Scientist: The target is a DUF6303 family protein from Streptomyces, and the binder is a small helical protein.
Target sequence: MSVTIPPVLRAQMALRDNGAWWVYVCADEWPTHTFTRTGRVPTVTERAAALAALGFEPVPGAQWSWSEDAREYGDPSSPVVLITATTVRPLGGAA
Starting binder sequence: SKLEEFKKYLSQKELEKFFFFAIKIKDKVYKNKDKGNSSEVIRIGKYELIIDLDNFQKKPVFEELKKILKEILGSVDDKILDGLISFLIEIISN

Computed backbone of the complex, before any changes:
């Protein structure tokens, strides 16, 4: 019936210097949700709820992949920055 | 929007690298804004950038960000880099 394929985008969740996390979609207007709790990683359920508030949902079967980098570009002695990412789609885009 | 124009010319990996770089700058800007002041010194790798709201659009800041993004993204066209930097500056300025 329908041959429309909903657009897929990437979402990232990064650790701030103050120890809190924020999750955002790599898209126009950079929709972002800031978690106020510090000291723990937001759960997958909490991330999904934040993404839903932004108008997005993880695609079926999506998993969160983790990466790290130095906070200061080119300075490996600088603090570590943690980031994770997944694939999302706009809410209401499911066929 | 300007990001839609650039997405055609960027791989998904390049777009993710851009946002990873951008979020680190945004965090630094927010940290300085918590102190209620307009002038900011932001360190990006081995570079120090002075971002003053009155001087934010000075050519040296733009050129330094462009150098860094060129290293991060590789052989991305200069027009695309200019657009990404403009997007970044607009977003971090709120």
């Amino acid at each position: 019936m329908s041959v429309t394929i909903p657009p897929v985008l990437r979402a990232q969740m990064a650790l701030r210097d103050n120890g809190a996390w924020w999750v955002y979609v790599c898209a126009d207007e950079w929709p972002t949700h800031t978690f106020t709790r510090t000291g723990r990683v937001p759960t997958v359920t909490e991330r999904a709820a934040a993404l839903a508030a932004l108008g997005f949902e993880p695609v079926p079967g999506a998993q969160w992949s983790w990466s790290e980098d130095a906070r200061e570009y080119g300075d490996p002695s600088s603090p570590v920055v943690l980031i994770t990412a997944t694939t999302v789609r706009p809410l209401g885009g499911a066929a | 929007s300007k990001l839609e124009e650039f997405k055609k010319y960027l791989s998904q990996k390049e777009l993710e690298k851009f946002f990873f770089f951008a979020i680190k700058i945004k965090d630094k800007v927010y940290k300085n804004k918590d102190k209620g002041n307009s002038s900011e010194v932001i360190r990006i790798g081995k570079y120090e950038l002075i971002i003053d709201l009155d001087n934010f659009q000075k050519k040296p800041v733009f050129e330094e960000l462009k150098k860094i993004l060129k290293e991060i993204l590789g052989s991305v066209d200069d027009k695309i880099l200019d657009g990404l930097i403009s997007f970044l500056i607009e977003i971090i300025s709120n």
Every structure and every outcome we discuss is computed by a structure prediction model; no experiment has checked any of it.

Scientist: The first variant carries I72T in the binder's helix 3 and F87Y in helix 4. How does it compare with the starting design, our first template?

Colleague: It is predicted to bind more weakly, so the template stays. In the template, I72 rests against the target's Y73, and T72 hardly reaches it. F87 only grazes target A27, whereas Y87 stacks against W30 and hydrogen-bonds to it. Elsewhere, binder K24 loses its salt bridge with target D69. A likely reason is that threonine, smaller and more polar than isoleucine, offers Y73 less greasy surface, and the new tyrosine contact doesn't make up for it.

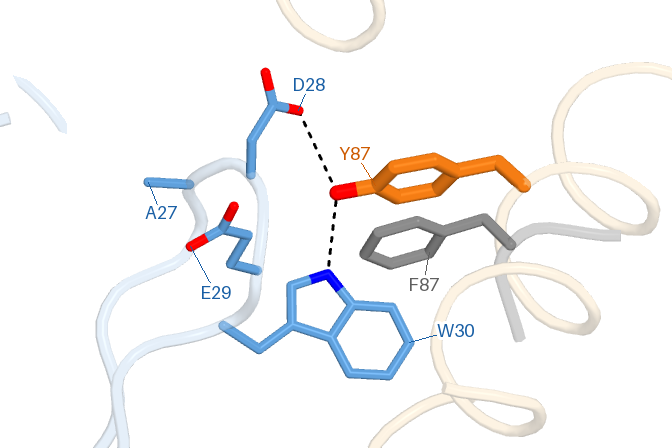
Close-up of F87Y, with the old side chain in gray, the new one in orange and target residues A27, D28, E29 and W30 in blue. The close-ups each come from a single predicted structure, whose polar contacts are dashed; the text follows the consensus of the predictions, so the two can differ.

Scientist: Next, E4R in helix 1 and I23S in the middle of helix 2. What happens?

Colleague: This variant is predicted to bind more tightly and becomes the template. E4 places a negative charge close to the target's D28, which is also negative, though its backbone hydrogen-bonds there. R4 forms a salt bridge with D28 instead. S23 still lies against W22, Y24 and W30, as I23 did. There are costs: binder L3 lets go of A27 and D28, and K31 loses its salt bridge with D17. Swapping repulsion for attraction at D28 probably helps, but the two mutations came together, so neither can claim the gain.

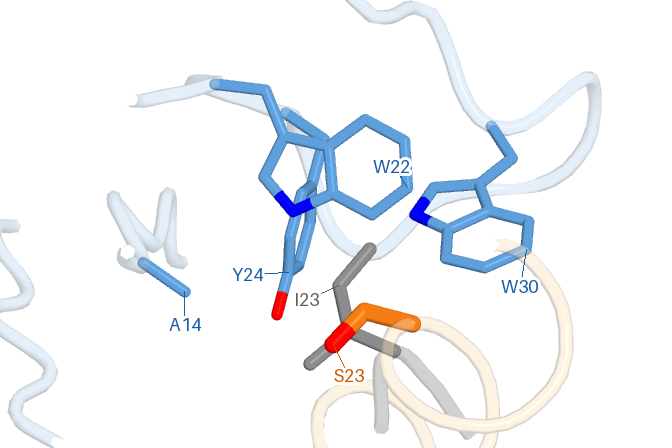
Close-up of I23S, with target residues A14, W22, Y24 and W30.

Scientist: On that template, E16F and F20L, both in helix 2. Better or worse?

Colleague: Worse: a predicted loss, and neither mutation is kept. E16 makes a salt bridge with the target's R10. F16 still covers R10 and also touches S67 and I83, but the charge pairing is gone. L20 keeps D69 and I83 while giving up A14 and V81, which F20 reached. R4 also loses its hold on D28. My inference is that a greasy ring can't replace the acid's attraction to R10, though the smaller side chain at 20 may share the blame.

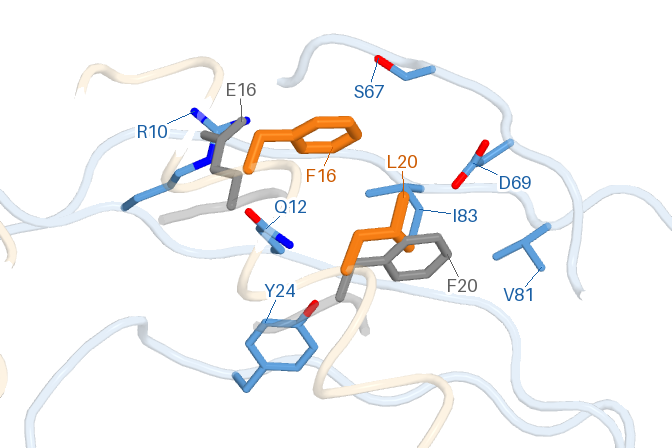
Close-up of F20L and E16F, with target residues R10, Q12, Y24, S67, D69, V81 and I83.

Scientist: What about Q12E and F20H in helix 2, with V61N in a loop?

Colleague: That one is more likely to bind, by the model, and it is the new template. Q12 merely lies on target R10, while E12 forms a salt bridge with it. H20 gives up A14 and V81, as L20 did, but it hydrogen-bonds to D69 and still packs against I83. Position 61 has no steady contact before or after. R4 now drifts off D28, and the backbones of K2 and L3 hydrogen-bond there instead. Polar partners for a charged arginine and a charged aspartate are a sensible explanation, with the credit shared.

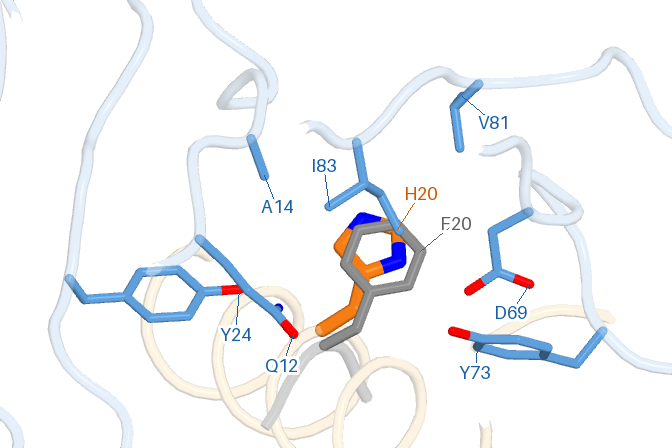
Close-up of F20H, with target residues Q12, A14, Y24, D69, Y73, V81 and I83.

Scientist: Now three mutations in helix 2: E16L, F19W and S23D.

Colleague: Here the predicted loss is large, and the template stands. L16 keeps a backbone hydrogen bond to target Q12 and touches S67 and I83, but the salt bridge with R10 and the hydrogen bond to S67 disappear. W19 still covers C26 and W30. D23 gains a salt bridge with R16 and a hydrogen bond to W22, yet no longer packs on W30. The backbone bonds from K2 and L3 to D28 are lost too. Losing the acid beside R10 is a plausible contributor, but the variant can't separate the three.

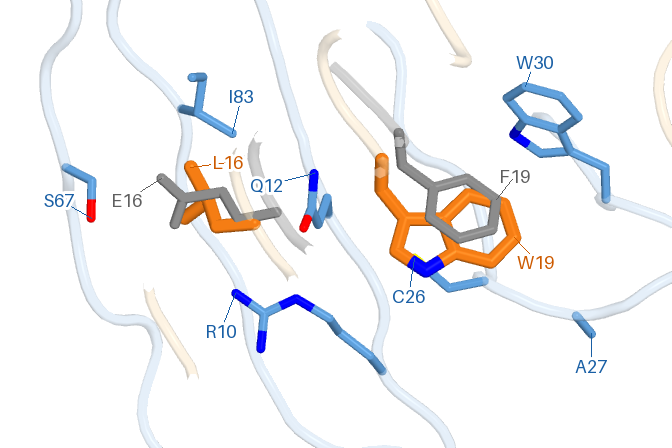
Close-up of E16L and F19W, with target residues R10, Q12, C26, A27, W30, S67 and I83.

Scientist: And R4K in helix 1 with D54E in a loop?

Colleague: No real change is predicted, so the template stays as it is. Neither position holds a steady contact with the target, before or after. Both mutations also preserve charge, which fits so flat a result.

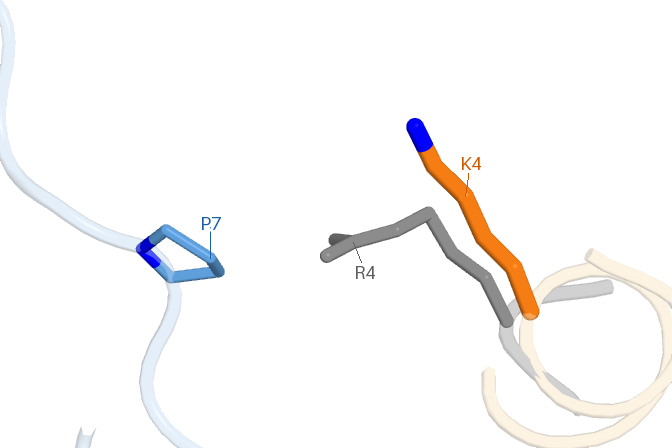
Close-up of R4K, with target residue P7.

Scientist: Then D27L in helix 2 and I44L in strand 1.

Colleague: The model expects weaker binding, and the template is unchanged. D27 forms a salt bridge with target R16 and hydrogen-bonds to the backbone of D17, despite sitting near that residue's own negative charge. L27 keeps only the packing on R16 and W22. L44 covers Y73 just as I44 did. Binder F87 picks up A27 and W30, while K2 and L3 lose their bonds to D28. Leucine has no charge to offer R16, which probably matters most here.

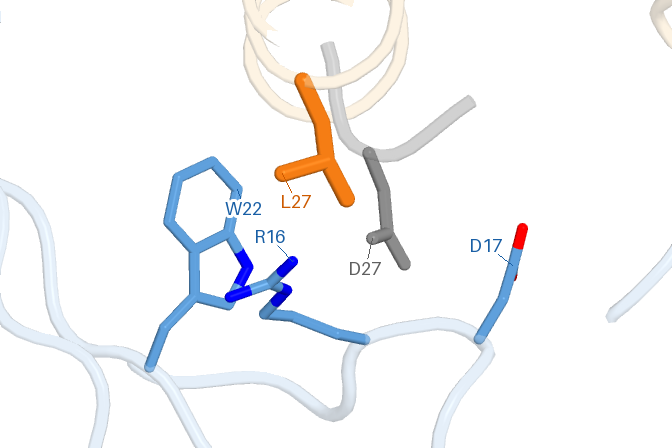
Close-up of D27L, with target residues R16, D17 and W22.

Scientist: How does E12F, F19W and F21L fare, all in helix 2?

Colleague: About level with the template, which is therefore kept. F12 loses the salt bridge with R10 but lies against it. W19 keeps C26 and W30 and adds A27, while giving up a backbone hydrogen bond to Y24. L21 still packs on Y73, and binder Y47 and E71 join it there. Gains and losses may simply offset each other. At least in this company, the acid at 12 isn't indispensable.

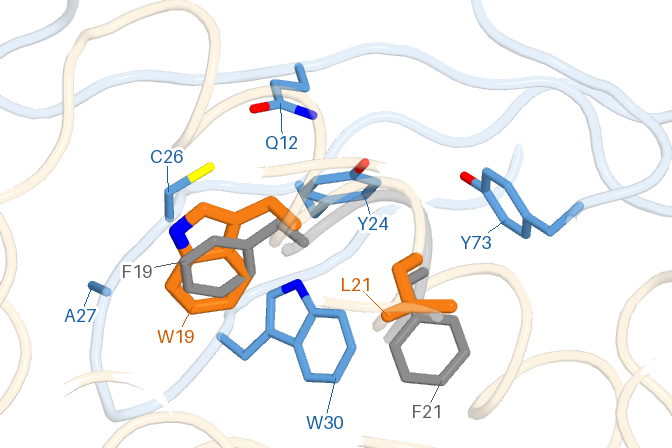
Close-up of F19W and F21L, with target residues Q12, Y24, C26, A27, W30 and Y73.

Scientist: K13E and K28L, again in helix 2?

Colleague: A predicted loss, so both lysines stay. K13 hydrogen-bonds to the backbone of target E68, and K28 makes a salt bridge with D17. E13 and L28 make no steady contact at all. Binder S1 gains a hydrogen bond to D28, evidently not enough to compensate. Removing positive charge next to an acidic residue such as D17 is the likely problem.

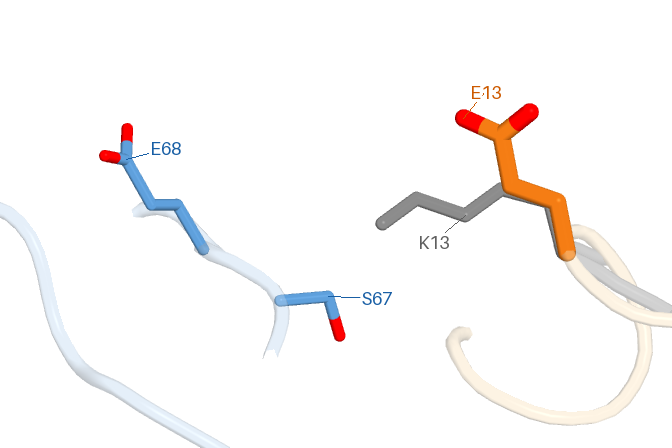
Close-up of K13E, with target residues S67 and E68.

Scientist: E5K in helix 1 and Y47D in strand 2?

Colleague: It is predicted to bind more tightly, and both mutations go into the template. Yet neither position steadily touches the target, before or after. Around them, S1 hydrogen-bonds to D28, F19 reaches R10 and F87 reaches A27, while L3, K13 and L15 each lose a contact. That mixed picture doesn't explain the gain.

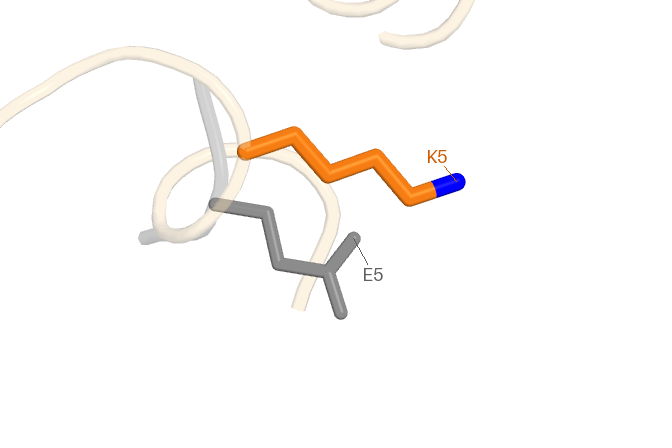
Close-up of E5K, where no target residue is close enough to be drawn.

Scientist: On the new template, I72A in helix 3 and F87M in helix 4.

Colleague: This variant is less likely to bind, by the model, and the template holds. A72 still touches Y73 but loses the backbone hydrogen bond that I72 makes to it. F87 packs on A27 and W30, and M87 has no steady contact. S1 and K2 also release D28. Less greasy surface at 72 and a missing aromatic ring at 87 both fit the result, and nothing here tells them apart.

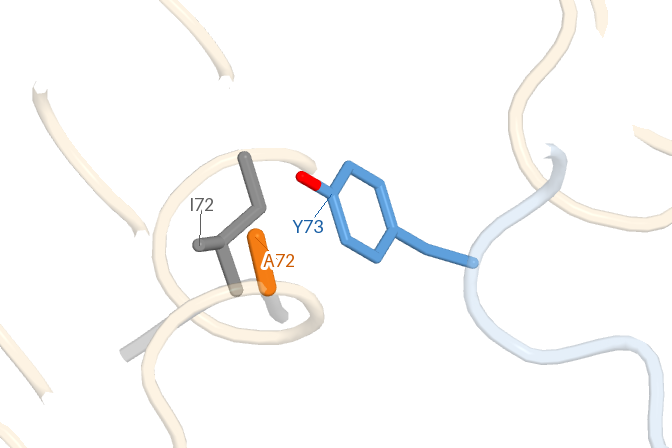
Close-up of I72A, with target residue Y73.

Scientist: K70E in helix 3 with F87L in helix 4?

Colleague: Weaker again, by prediction, and not adopted. Position 70 has no steady contact either way. L87 only brushes D28, losing A27 and W30. Binder E90 now sits near D28, acid beside acid, and S1 loses its bond there. Leucine is greasy but not aromatic, which may be why it serves W30 poorly, although K70E could contribute.

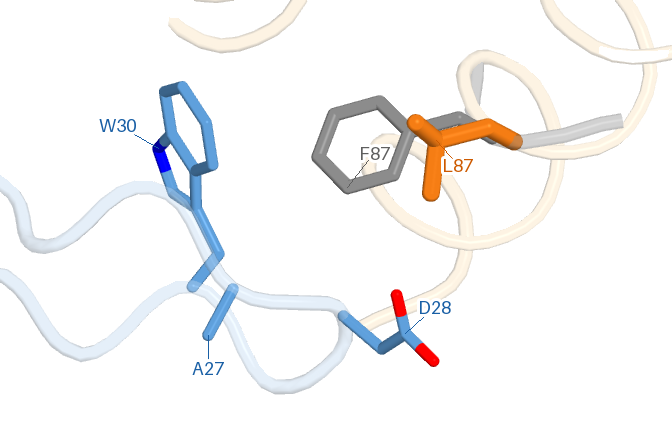
Close-up of F87L, with target residues A27, D28 and W30.

Scientist: D34K in helix 2, D54E in a loop and I80A in helix 4?

Colleague: The prediction hardly moves, and the template remains. None of the mutated positions touches the target steadily. S1 loses D28, H20 no longer packs on D69, and I44 comes away from Y73, with no clear effect on the outcome.

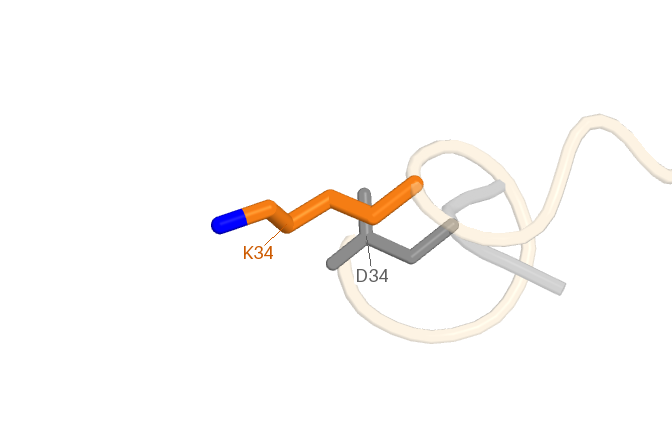
Close-up of D34K, where no target residue is close enough to be drawn.

Scientist: And D34K once more, now with E40V in strand 1 and L84M in helix 4?

Colleague: A predicted gain this time, and all three mutations are carried forward. Again, none of these positions has a steady contact. Nearby, L3 regains its backbone bond to D28, S23 hydrogen-bonds to Y24 and F87 adds D28, while S1, Y30 and N94 lose contacts. The contacts don't say why it improves. D34K made no difference in its earlier company, so it can't be credited alone.

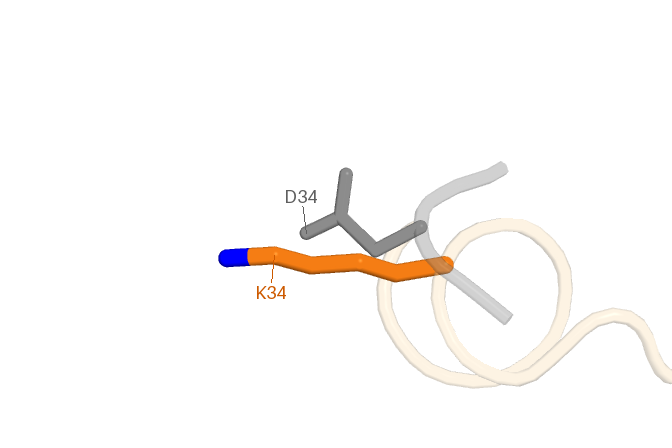
Close-up of D34K in this second combination, where no target residue is close enough to be drawn.

Scientist: E16F returns, this time with F19R beside it in helix 2.

Colleague: Binding is predicted to be far weaker, and the template stays. The model can't settle on where this binder sits, so there are no new contacts to trust. What is at stake is clear from the template: E16 pairs with R10 and hydrogen-bonds to S67, and F19 covers R10, C26 and W30. Putting a positive charge at 19, near R10, while removing the acid at 16 is a reasonable suspect.

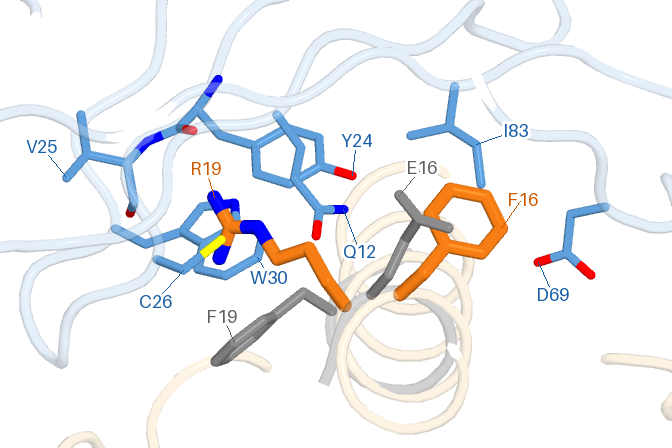
Close-up of E16F and F19R, the variant laid onto the earlier design's pose, with target residues Q12, Y24, V25, C26, W30, D69 and I83.

Scientist: What do S23R and D27N in helix 2 do, together with I91L in helix 4?

Colleague: They bring another large predicted loss, and the template is kept. R23 still covers W22 and Y24, adds W30 and hydrogen-bonds to T32. N27 keeps only W22, losing the salt bridge with R16 and the bond to the backbone of D17. L91 packs on W30 as before. K2 and L3 also lose D28. Asparagine is close to aspartate in size but uncharged, so the lost attraction to R16 is a fair inference, with S23R possibly adding to the harm.

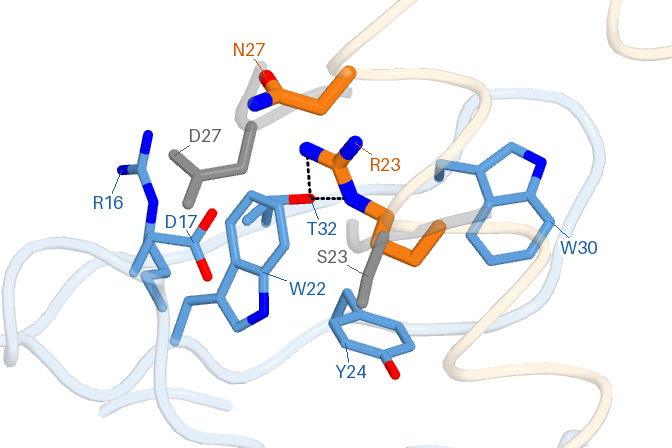
Close-up of S23R and D27N, with target residues R16, D17, W22, Y24, W30 and T32.

Scientist: So which design comes out on top?

Colleague: The variant that brought in D34K, E40V and L84M, on top of the mutations kept before it. It is predicted to bind far more tightly than the starting design, with a confidently modelled interface.
Final binder sequence: SKLRKFKKYLSEKELEKFFHFASKIKDKVYKNKKKGNSSVVIRIGKDELIIDLDNFQKKPNFEELKKILKEILGSVDDKILDGMISFLIEIISN

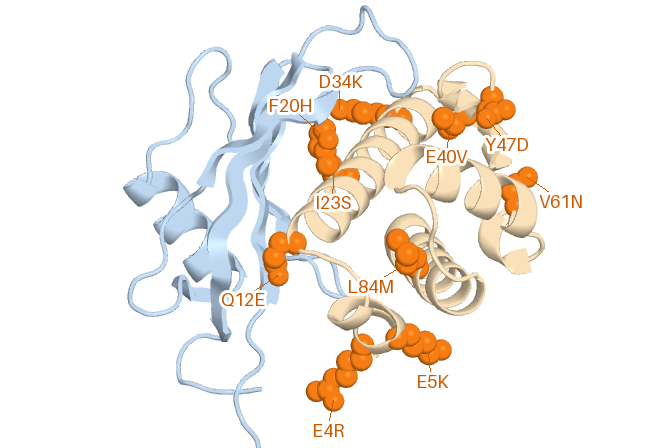
The whole final complex, target in pale blue and binder in pale orange, with the side chains that differ from the start shown as orange spheres.

Scientist: What does this target want from a binder, then?

Colleague: The predictions favor a helix 2 that matches charge with charge. Position 16 wants an acid for the target's R10: phenylalanine and leucine both came with losses. Position 27 wants aspartate for R16, since leucine and asparagine did too. An acid at 12 also suits R10, but phenylalanine was tolerated in one combination. Lysines at 13 and 28 look worth keeping, though they were only tested together.

Around W30, position 87 favors phenylalanine; tyrosine, methionine and leucine all appeared in weaker variants. Position 19 wants an aromatic, with tryptophan's record mixed and arginine a poor prospect. Position 72 favors isoleucine against Y73, over threonine or alanine. Histidine suits 20, beside D69, better than leucine does, and small, uncharged serine looks safer at 23 than aspartate or arginine.

So avoid stripping the acids that face R10 and R16, shrinking the greasy contact on Y73, or putting charge at 19 or 23. Most of these mutations traveled in company, so treat each lesson as a lean. Some predicted gains came from positions that never touch the target, and the contacts leave those unexplained.